# A minibinder for a gammaproteobacterial HEPN domain

The target was a HEPN domain-containing protein from Gammaproteobacteria.

Target sequence: MAVDGQQFLDFAKKIFLSGDEISCRNCISRAYYAMYHEARDTLTAVPNFQQSPHDGLIKYLRGNASRGDEPFEKGKLRALAALLEQQKGKRHKADYYLGENIDAGAAEEAILFAEKLFKICKEMRSARLK

Starting binder sequence: DLERRGARLSYRELRELIIRMVEAGFRDKRDARRMARMLARIGSQRALERFHEELLAYKSRGRISTRSMLAIARLARLYARMAEERARQ

A model of the two together, with the target as the first chain:
């Protein structure tokens, strides 16, 4: 049985409820990976990235995807890139910057940005089926 | 900061704030009343966990927005801590 980005997001919401700092850090991390997988699964022609697949996806969204390699509105593709880039940085801090104070507000923000990305992806899939 | 603002409230003031947020956040008045009744019974970590689980279930069924669900969950955790402090006094 396989998993998908929605399951990562559902798990992030569950972790969020504990409220302690380690849970908030894990919530941010899982919400980011939910966003990454949802975006990647929605796109149709993602290249094979040998190095730095997260940066590669963001560059693709801003580059060739927006210039015609994907059948989606440019504005939506660029919105995905912006959301991913922002939360990639937040995930990096949550995973590696152990001396920083990371709280429930940051975790809440991560979930809300993931929800926004999921909504954009749903709109993209719906528009394609028309 | 939501928790900082909530922490300045009395136990009763915090309960009333959460009730108002539940009433504003739920799309269905019956769901809001049910959650308000569950809030009134929070006196332990186990009761908080049940409240949180129901809140998440309502979100997954589309009965409350993610923003409302997260905010209510944060304040209910604070409320449960106050309830535990009162019980030790």

Every structure and every effect on binding described here was computed, not measured.

## Binder helices 4 and 5

We began by changing binder lysine 59 to arginine, in helix 4. The starting design could not be placed reliably on the target, so the lysine's contacts were unknown. The substitution appeared beneficial to predicted binding. Arg59 lay near target Lys13, a pairing of like charges that hardly explained the gain. This variant became the parent, the best design so far and the basis for further substitutions.

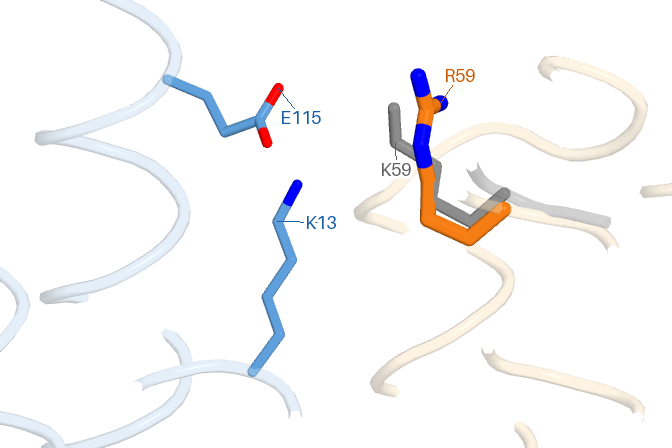
Lysine 59 to arginine near target Lys13 and Glu115, with the old side chain gray, the new one orange and target residues blue. The close-ups each come from a single predicted structure, whose polar contacts are dashed; the text counts only contacts that most of the models share.

Next, helix 5 received two substitutions, arginine 74 to tryptophan and arginine 77 to leucine. Arg74 had rested against target Phe16 and Ala104 and formed a salt bridge with Glu108. Arg77 had hydrogen-bonded to the backbone of target Leu17 and touched Gly19. With this pair, predicted binding weakened sharply. No dependable pose remained. Losing the arginines' polar interactions was a plausible cause, though the two effects could not be separated.

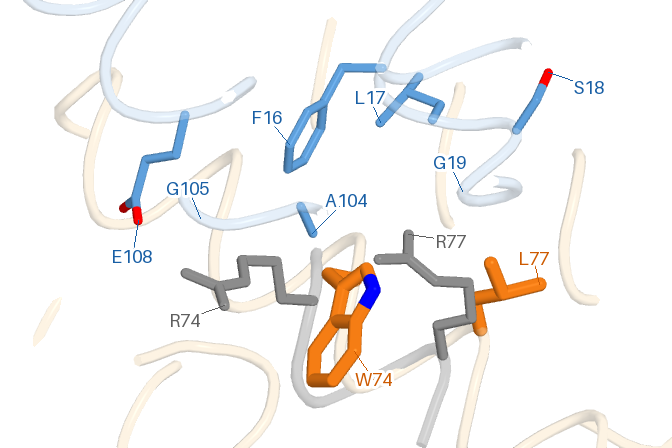
Arginine 74 to tryptophan and arginine 77 to leucine, with target Phe16, Leu17, Gly19 and Glu108.

In the same helix, we changed arginine 67 to histidine, where the arginine had leaned on target Leu112. The binder bearing histidine was predicted to engage the target less tightly than the parent did. Its placement became uncertain, perhaps because a short ring could not cover the leucine as arginine's long stem had.

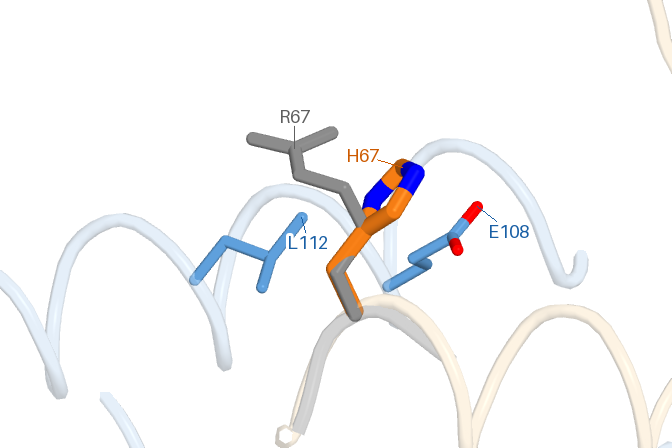
Arginine 67 to histidine, laid onto the parent's pose, beside target Glu108 and Leu112.

Then came arginine 77 to phenylalanine, at the contact with target Leu17 and Gly19. This appeared detrimental to predicted binding, and the model found no convincing pose. Phenylalanine's side chain cannot donate a hydrogen bond, so the link to the target backbone was probably what it lacked.

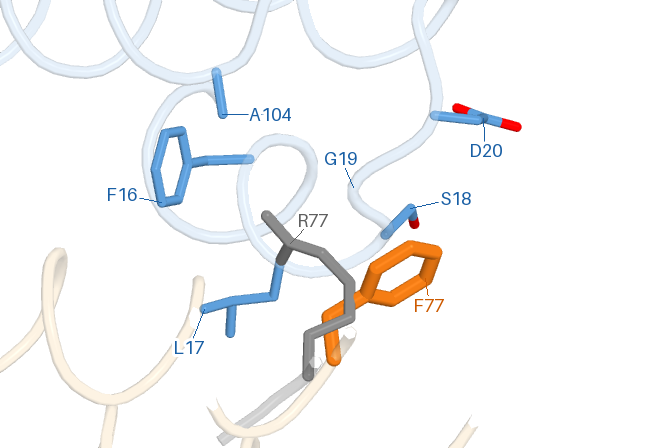
Arginine 77 to phenylalanine beside target Leu17, Ser18 and Gly19.

## Opposite target Phe16 and Glu108

We changed binder arginine 74 to lysine, at its contact with target Phe16, Ala104 and Glu108. With lysine, predicted binding held steady. Both the packing and the salt bridge survived, suggesting that another long, positive side chain could do the job in this setting. The parent kept its arginine.

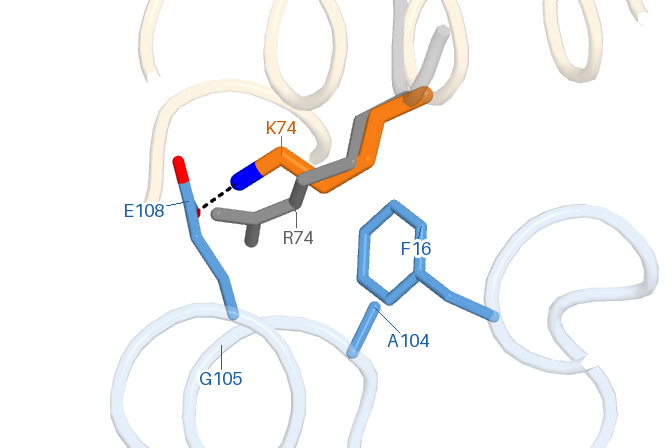
Arginine 74 to lysine, with target Phe16, Ala104 and Glu108.

One helical turn away, we tried leucine 70 to tyrosine. The leucine had nestled among target Phe16, Glu108, Ile111 and Leu112. The binder bearing tyrosine was predicted to engage the target far less tightly than the parent did. It could no longer be positioned with confidence. Most likely, the larger ring and its hydroxyl fitted poorly into this mainly hydrophobic site.

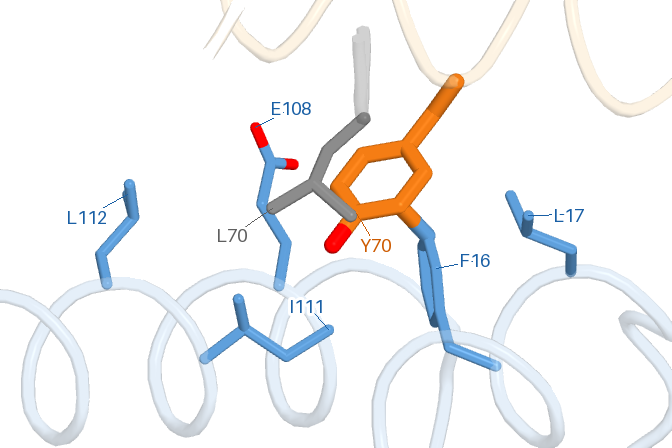
Leucine 70 to tyrosine among target Phe16, Glu108, Ile111 and Leu112.

Next door was alanine 71 to lysine, where the alanine had only grazed target Glu108. This appeared strongly beneficial to predicted binding. Lys71 formed a salt bridge with the glutamate, which presumably now benefited from having two positive partners, Lys71 and Arg74. This variant became the new parent.

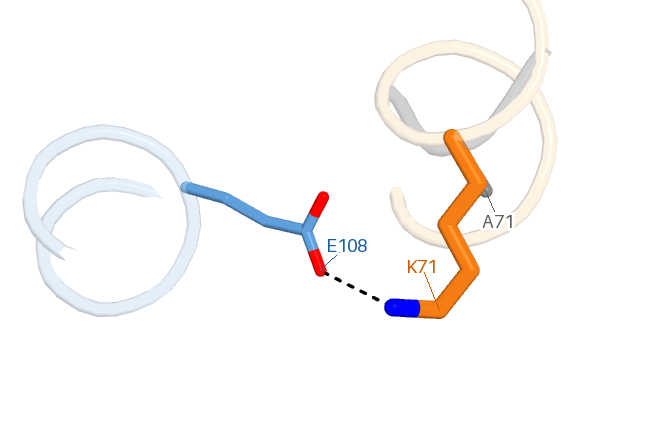
Alanine 71 to lysine opposite target Glu108.

## Binder positions 59 and 38

Back in helix 4, we changed arginine 59 to isoleucine, where the arginine had sat near target Lys13. With isoleucine, predicted binding stayed about level. The new residue just brushed Lys13, while binder Thr66 gained a hydrogen bond to that lysine and binder Leu56 stopped packing against it. These changes may have cancelled out, and we kept the parent.

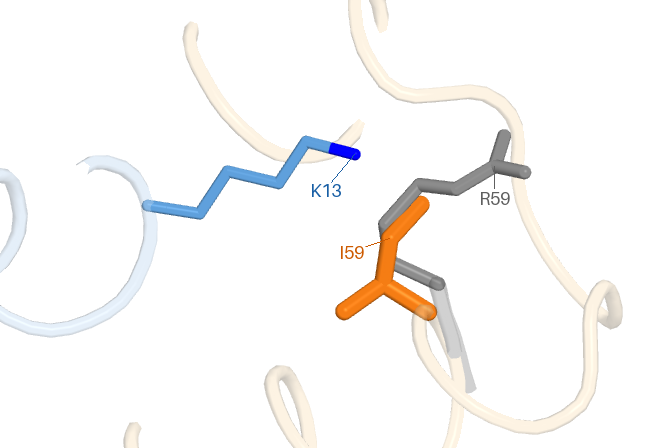
Arginine 59 to isoleucine near target Lys13.

In helix 3, we changed methionine 38 to alanine. The methionine had made no lasting contact with the target. The binder bearing alanine was predicted to engage the target about as tightly as the parent did. Alanine made no steady contact either, which probably explained the indifference. The parent was retained.

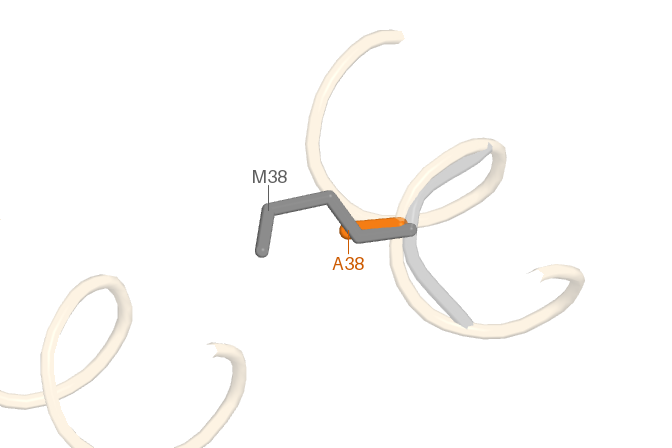
Methionine 38 to alanine, with no target residue close enough to draw.

## Binder Arg74, its neighbours and the N-terminus

We returned to helix 5 with arginine 74 to glutamine. The arginine still lay on target Phe16 and Ala104 and paired with Glu108. The substitution appeared highly detrimental to predicted binding. Glutamine kept the packing but offered Glu108 only a hydrogen bond, suggesting that a neutral partner was a poor replacement for a charged one.

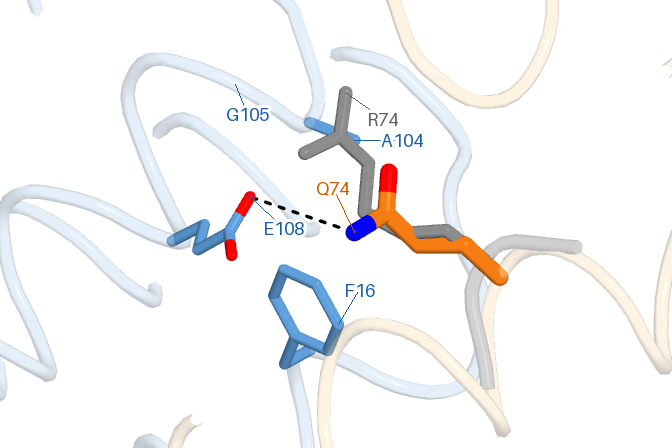
Glutamine in place of arginine 74, with target Phe16, Ala104 and Glu108.

We then repeated arginine 74 to lysine against those same target residues, now with Lys71 in the binder. With this substitution, predicted binding weakened greatly. Lys74 still touched Phe16 and paired with Glu108, but it lost Ala104, and Lys71 lost its own salt bridge. Arginine's broad charged group apparently let the two residues share the glutamate. A swap tolerated in one parent had proved costly in another.

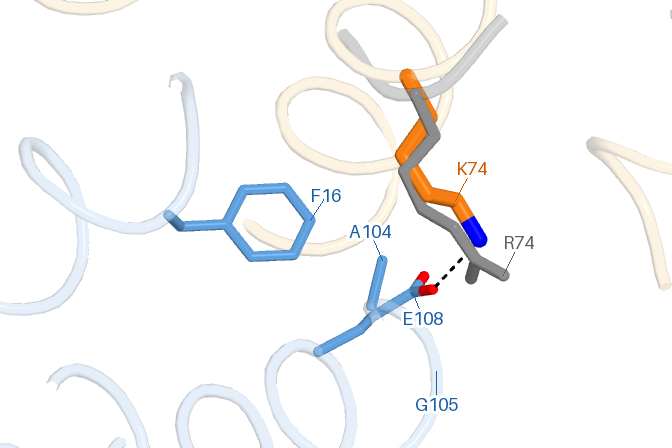
Arginine 74 to lysine in the Lys71 parent, with target Phe16, Ala104 and Glu108.

At the binder's N-terminus, we changed aspartate 1 to arginine. This loop residue had been near the like-charged target Asp103. The binder bearing arginine was predicted to engage the target much less tightly than the parent did. Arg1 found no steady partner, and the contacts left the size of the loss unexplained.

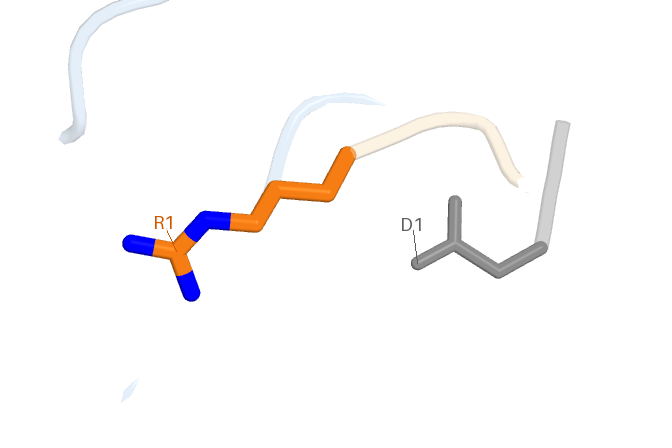
Aspartate 1 to arginine, with the old binder laid onto the new pose and no target residue near enough to draw.

The next variant combined lysine 71 to glutamate with arginine 77 to glycine. Lys71 had paired with target Glu108, while Arg77 had bonded to the Leu17 backbone and lain against Ser18 and Gly19. Together, the substitutions appeared severely detrimental to predicted binding. Glu71 put negative charge beside Glu108, and Gly77 made no stable contact. Repulsion, the missing hydrogen bond or glycine's tendency to loosen helices could each have contributed.

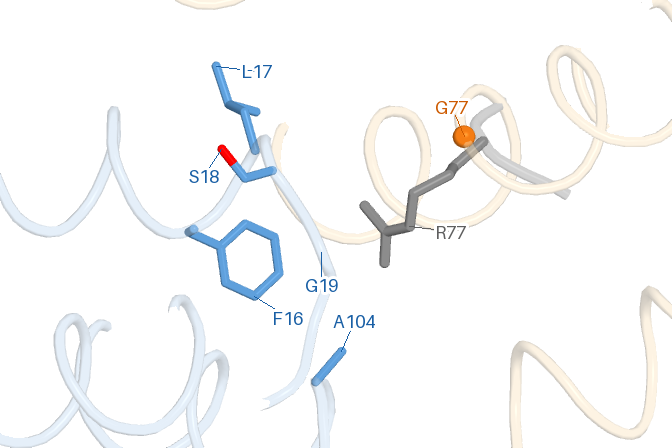
Arginine 77 to glycine beside target Leu17, Ser18 and Gly19.

We also tried arginine 74 to histidine, again at the contact with target Phe16, Ala104 and Glu108. With histidine, predicted binding fell steeply. The ring scarcely reached Phe16 and Ala104, and the salt bridge disappeared. Elsewhere, binder Glu3 replaced Asp1 near target Asp103. Histidine was probably too short and too seldom charged for position 74.

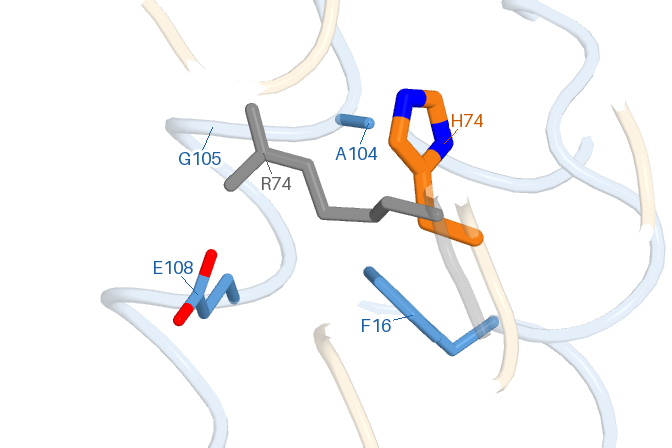
Arginine 74 to histidine, with target Phe16, Ala104 and Glu108.

## Around target Lys13 and Leu112

In helix 4, we changed leucine 56 to glutamate. The leucine had packed against target Lys13, Lys14 and Leu17. The binder bearing glutamate was predicted to engage the target far less tightly than the parent did. Glu56 only skimmed those residues and formed no salt bridge. Binder Arg59 and Thr66 picked up contacts with Lys13, while Met69 lost its contact there and Arg77 left target Ser18. Despite its lysines, this patch seemed to favor a hydrophobic partner for their carbon chains and for Leu17.

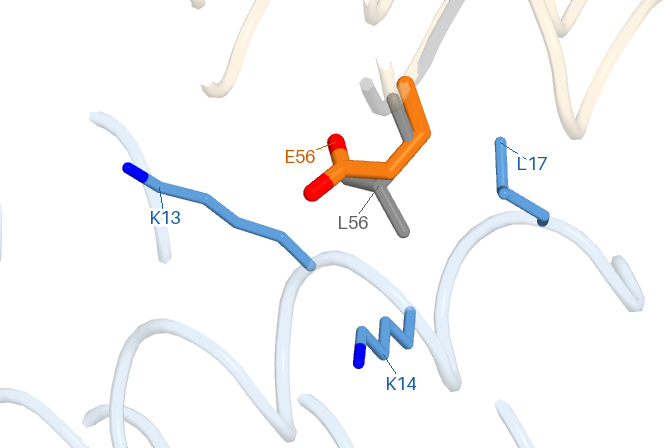
Leucine 56 to glutamate against target Lys13, Lys14 and Leu17.

We revisited leucine 70 to tyrosine in the current parent, where the leucine still contacted target Phe16, Glu108, Ile111 and Leu112. It appeared strongly detrimental to predicted binding, once more leaving no trustworthy pose. The added salt bridge evidently could not make up for what was probably a poor fit.

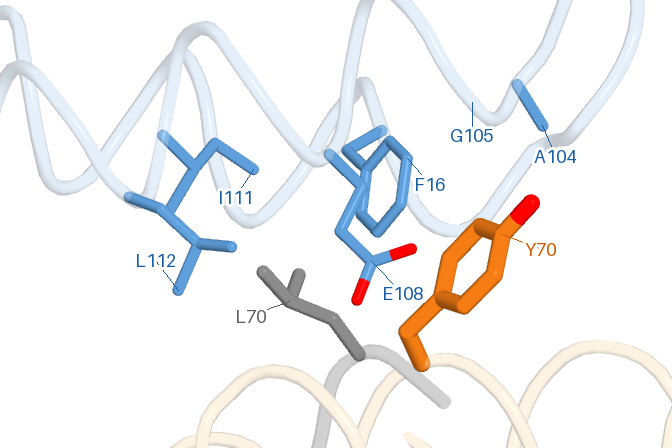
Leucine 70 to tyrosine in the Lys71 parent, among target Phe16, Glu108, Ile111 and Leu112.

Then we paired methionine 38 to alanine with arginine 59 to methionine. Met38 had no regular target partner, and Arg59 had been close to target Lys13. With both substitutions, predicted binding improved. Ala38 stayed out of contact, and Met59 packed against Lys13. Binder Met69 left that lysine, and Asp1 was no longer near target Asp103. Because Ala38 alone had changed little, Met59 was the likelier contributor, though it was never tested alone. Isoleucine had removed the same charge without benefit, so methionine's flexible reach may have mattered. This variant became the parent.

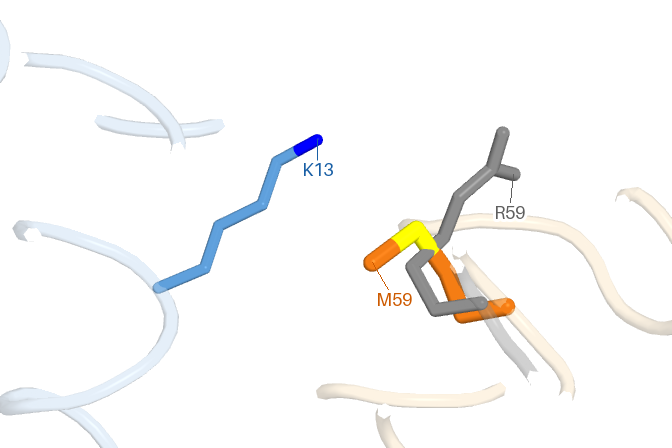
Arginine 59 to methionine beside target Lys13.

From there, we combined methionine 59 to phenylalanine with threonine 66 to serine. Met59 had rested on target Lys13, and Thr66, in helix 5, on target Glu115. The binder bearing both was predicted to engage the target much less tightly than the parent did. Phe59 still packed on Lys13, and Ser66 hydrogen-bonded to Glu115. These contacts did not account for the loss, and neither substitution could be singled out.

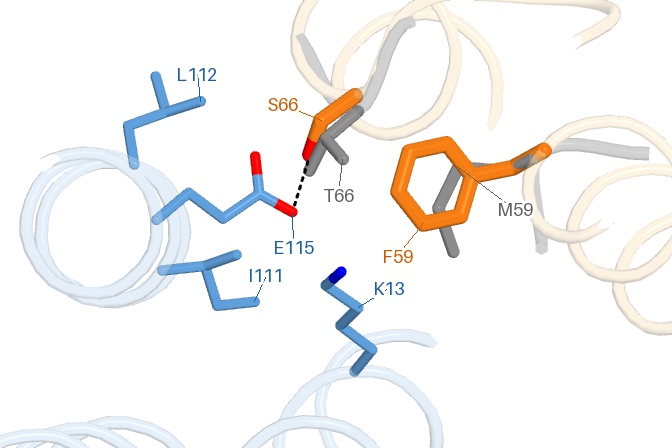
Methionine 59 to phenylalanine and threonine 66 to serine, with target Lys13 and Glu115.

## The whole interface

The best design carried three substitutions from the start: methionine 38 to alanine, lysine 59 to methionine and alanine 71 to lysine. Its predicted binding was far better than the starting binder's, and its interface was modelled with confidence.

Final binder sequence: DLERRGARLSYRELRELIIRMVEAGFRDKRDARRMARALARIGSQRALERFHEELLAYMSRGRISTRSMLKIARLARLYARMAEERARQ

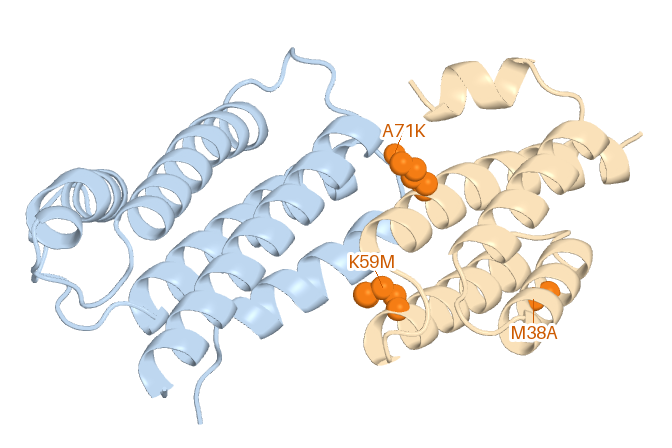
The final complex, with the target pale blue, the binder pale orange and side chains that differ from the start as orange spheres.

So what did this target want? On binder helix 5, the predictions favored a compact hydrophobic leucine at position 70, against target Phe16, Ile111 and Leu112, with Lys71 and Arg74 sharing target Glu108. They favored long arginines at 67, over target Leu112, and at 77, bonded to the target's Leu17 backbone. Binder Thr66 rested on target Glu115.

On helix 4, they favored uncharged packing, with Leu56 on target Lys14 and Leu17 and, more tentatively, Met59 on target Lys13. Binder His52 also touched Leu17 but was never varied.

The predictions argued against rings at binder positions 67, 70, 74 and 77, glutamate at 56 and arginine at 1. Once Lys71 was present, they disfavored every replacement tried for Arg74, even lysine.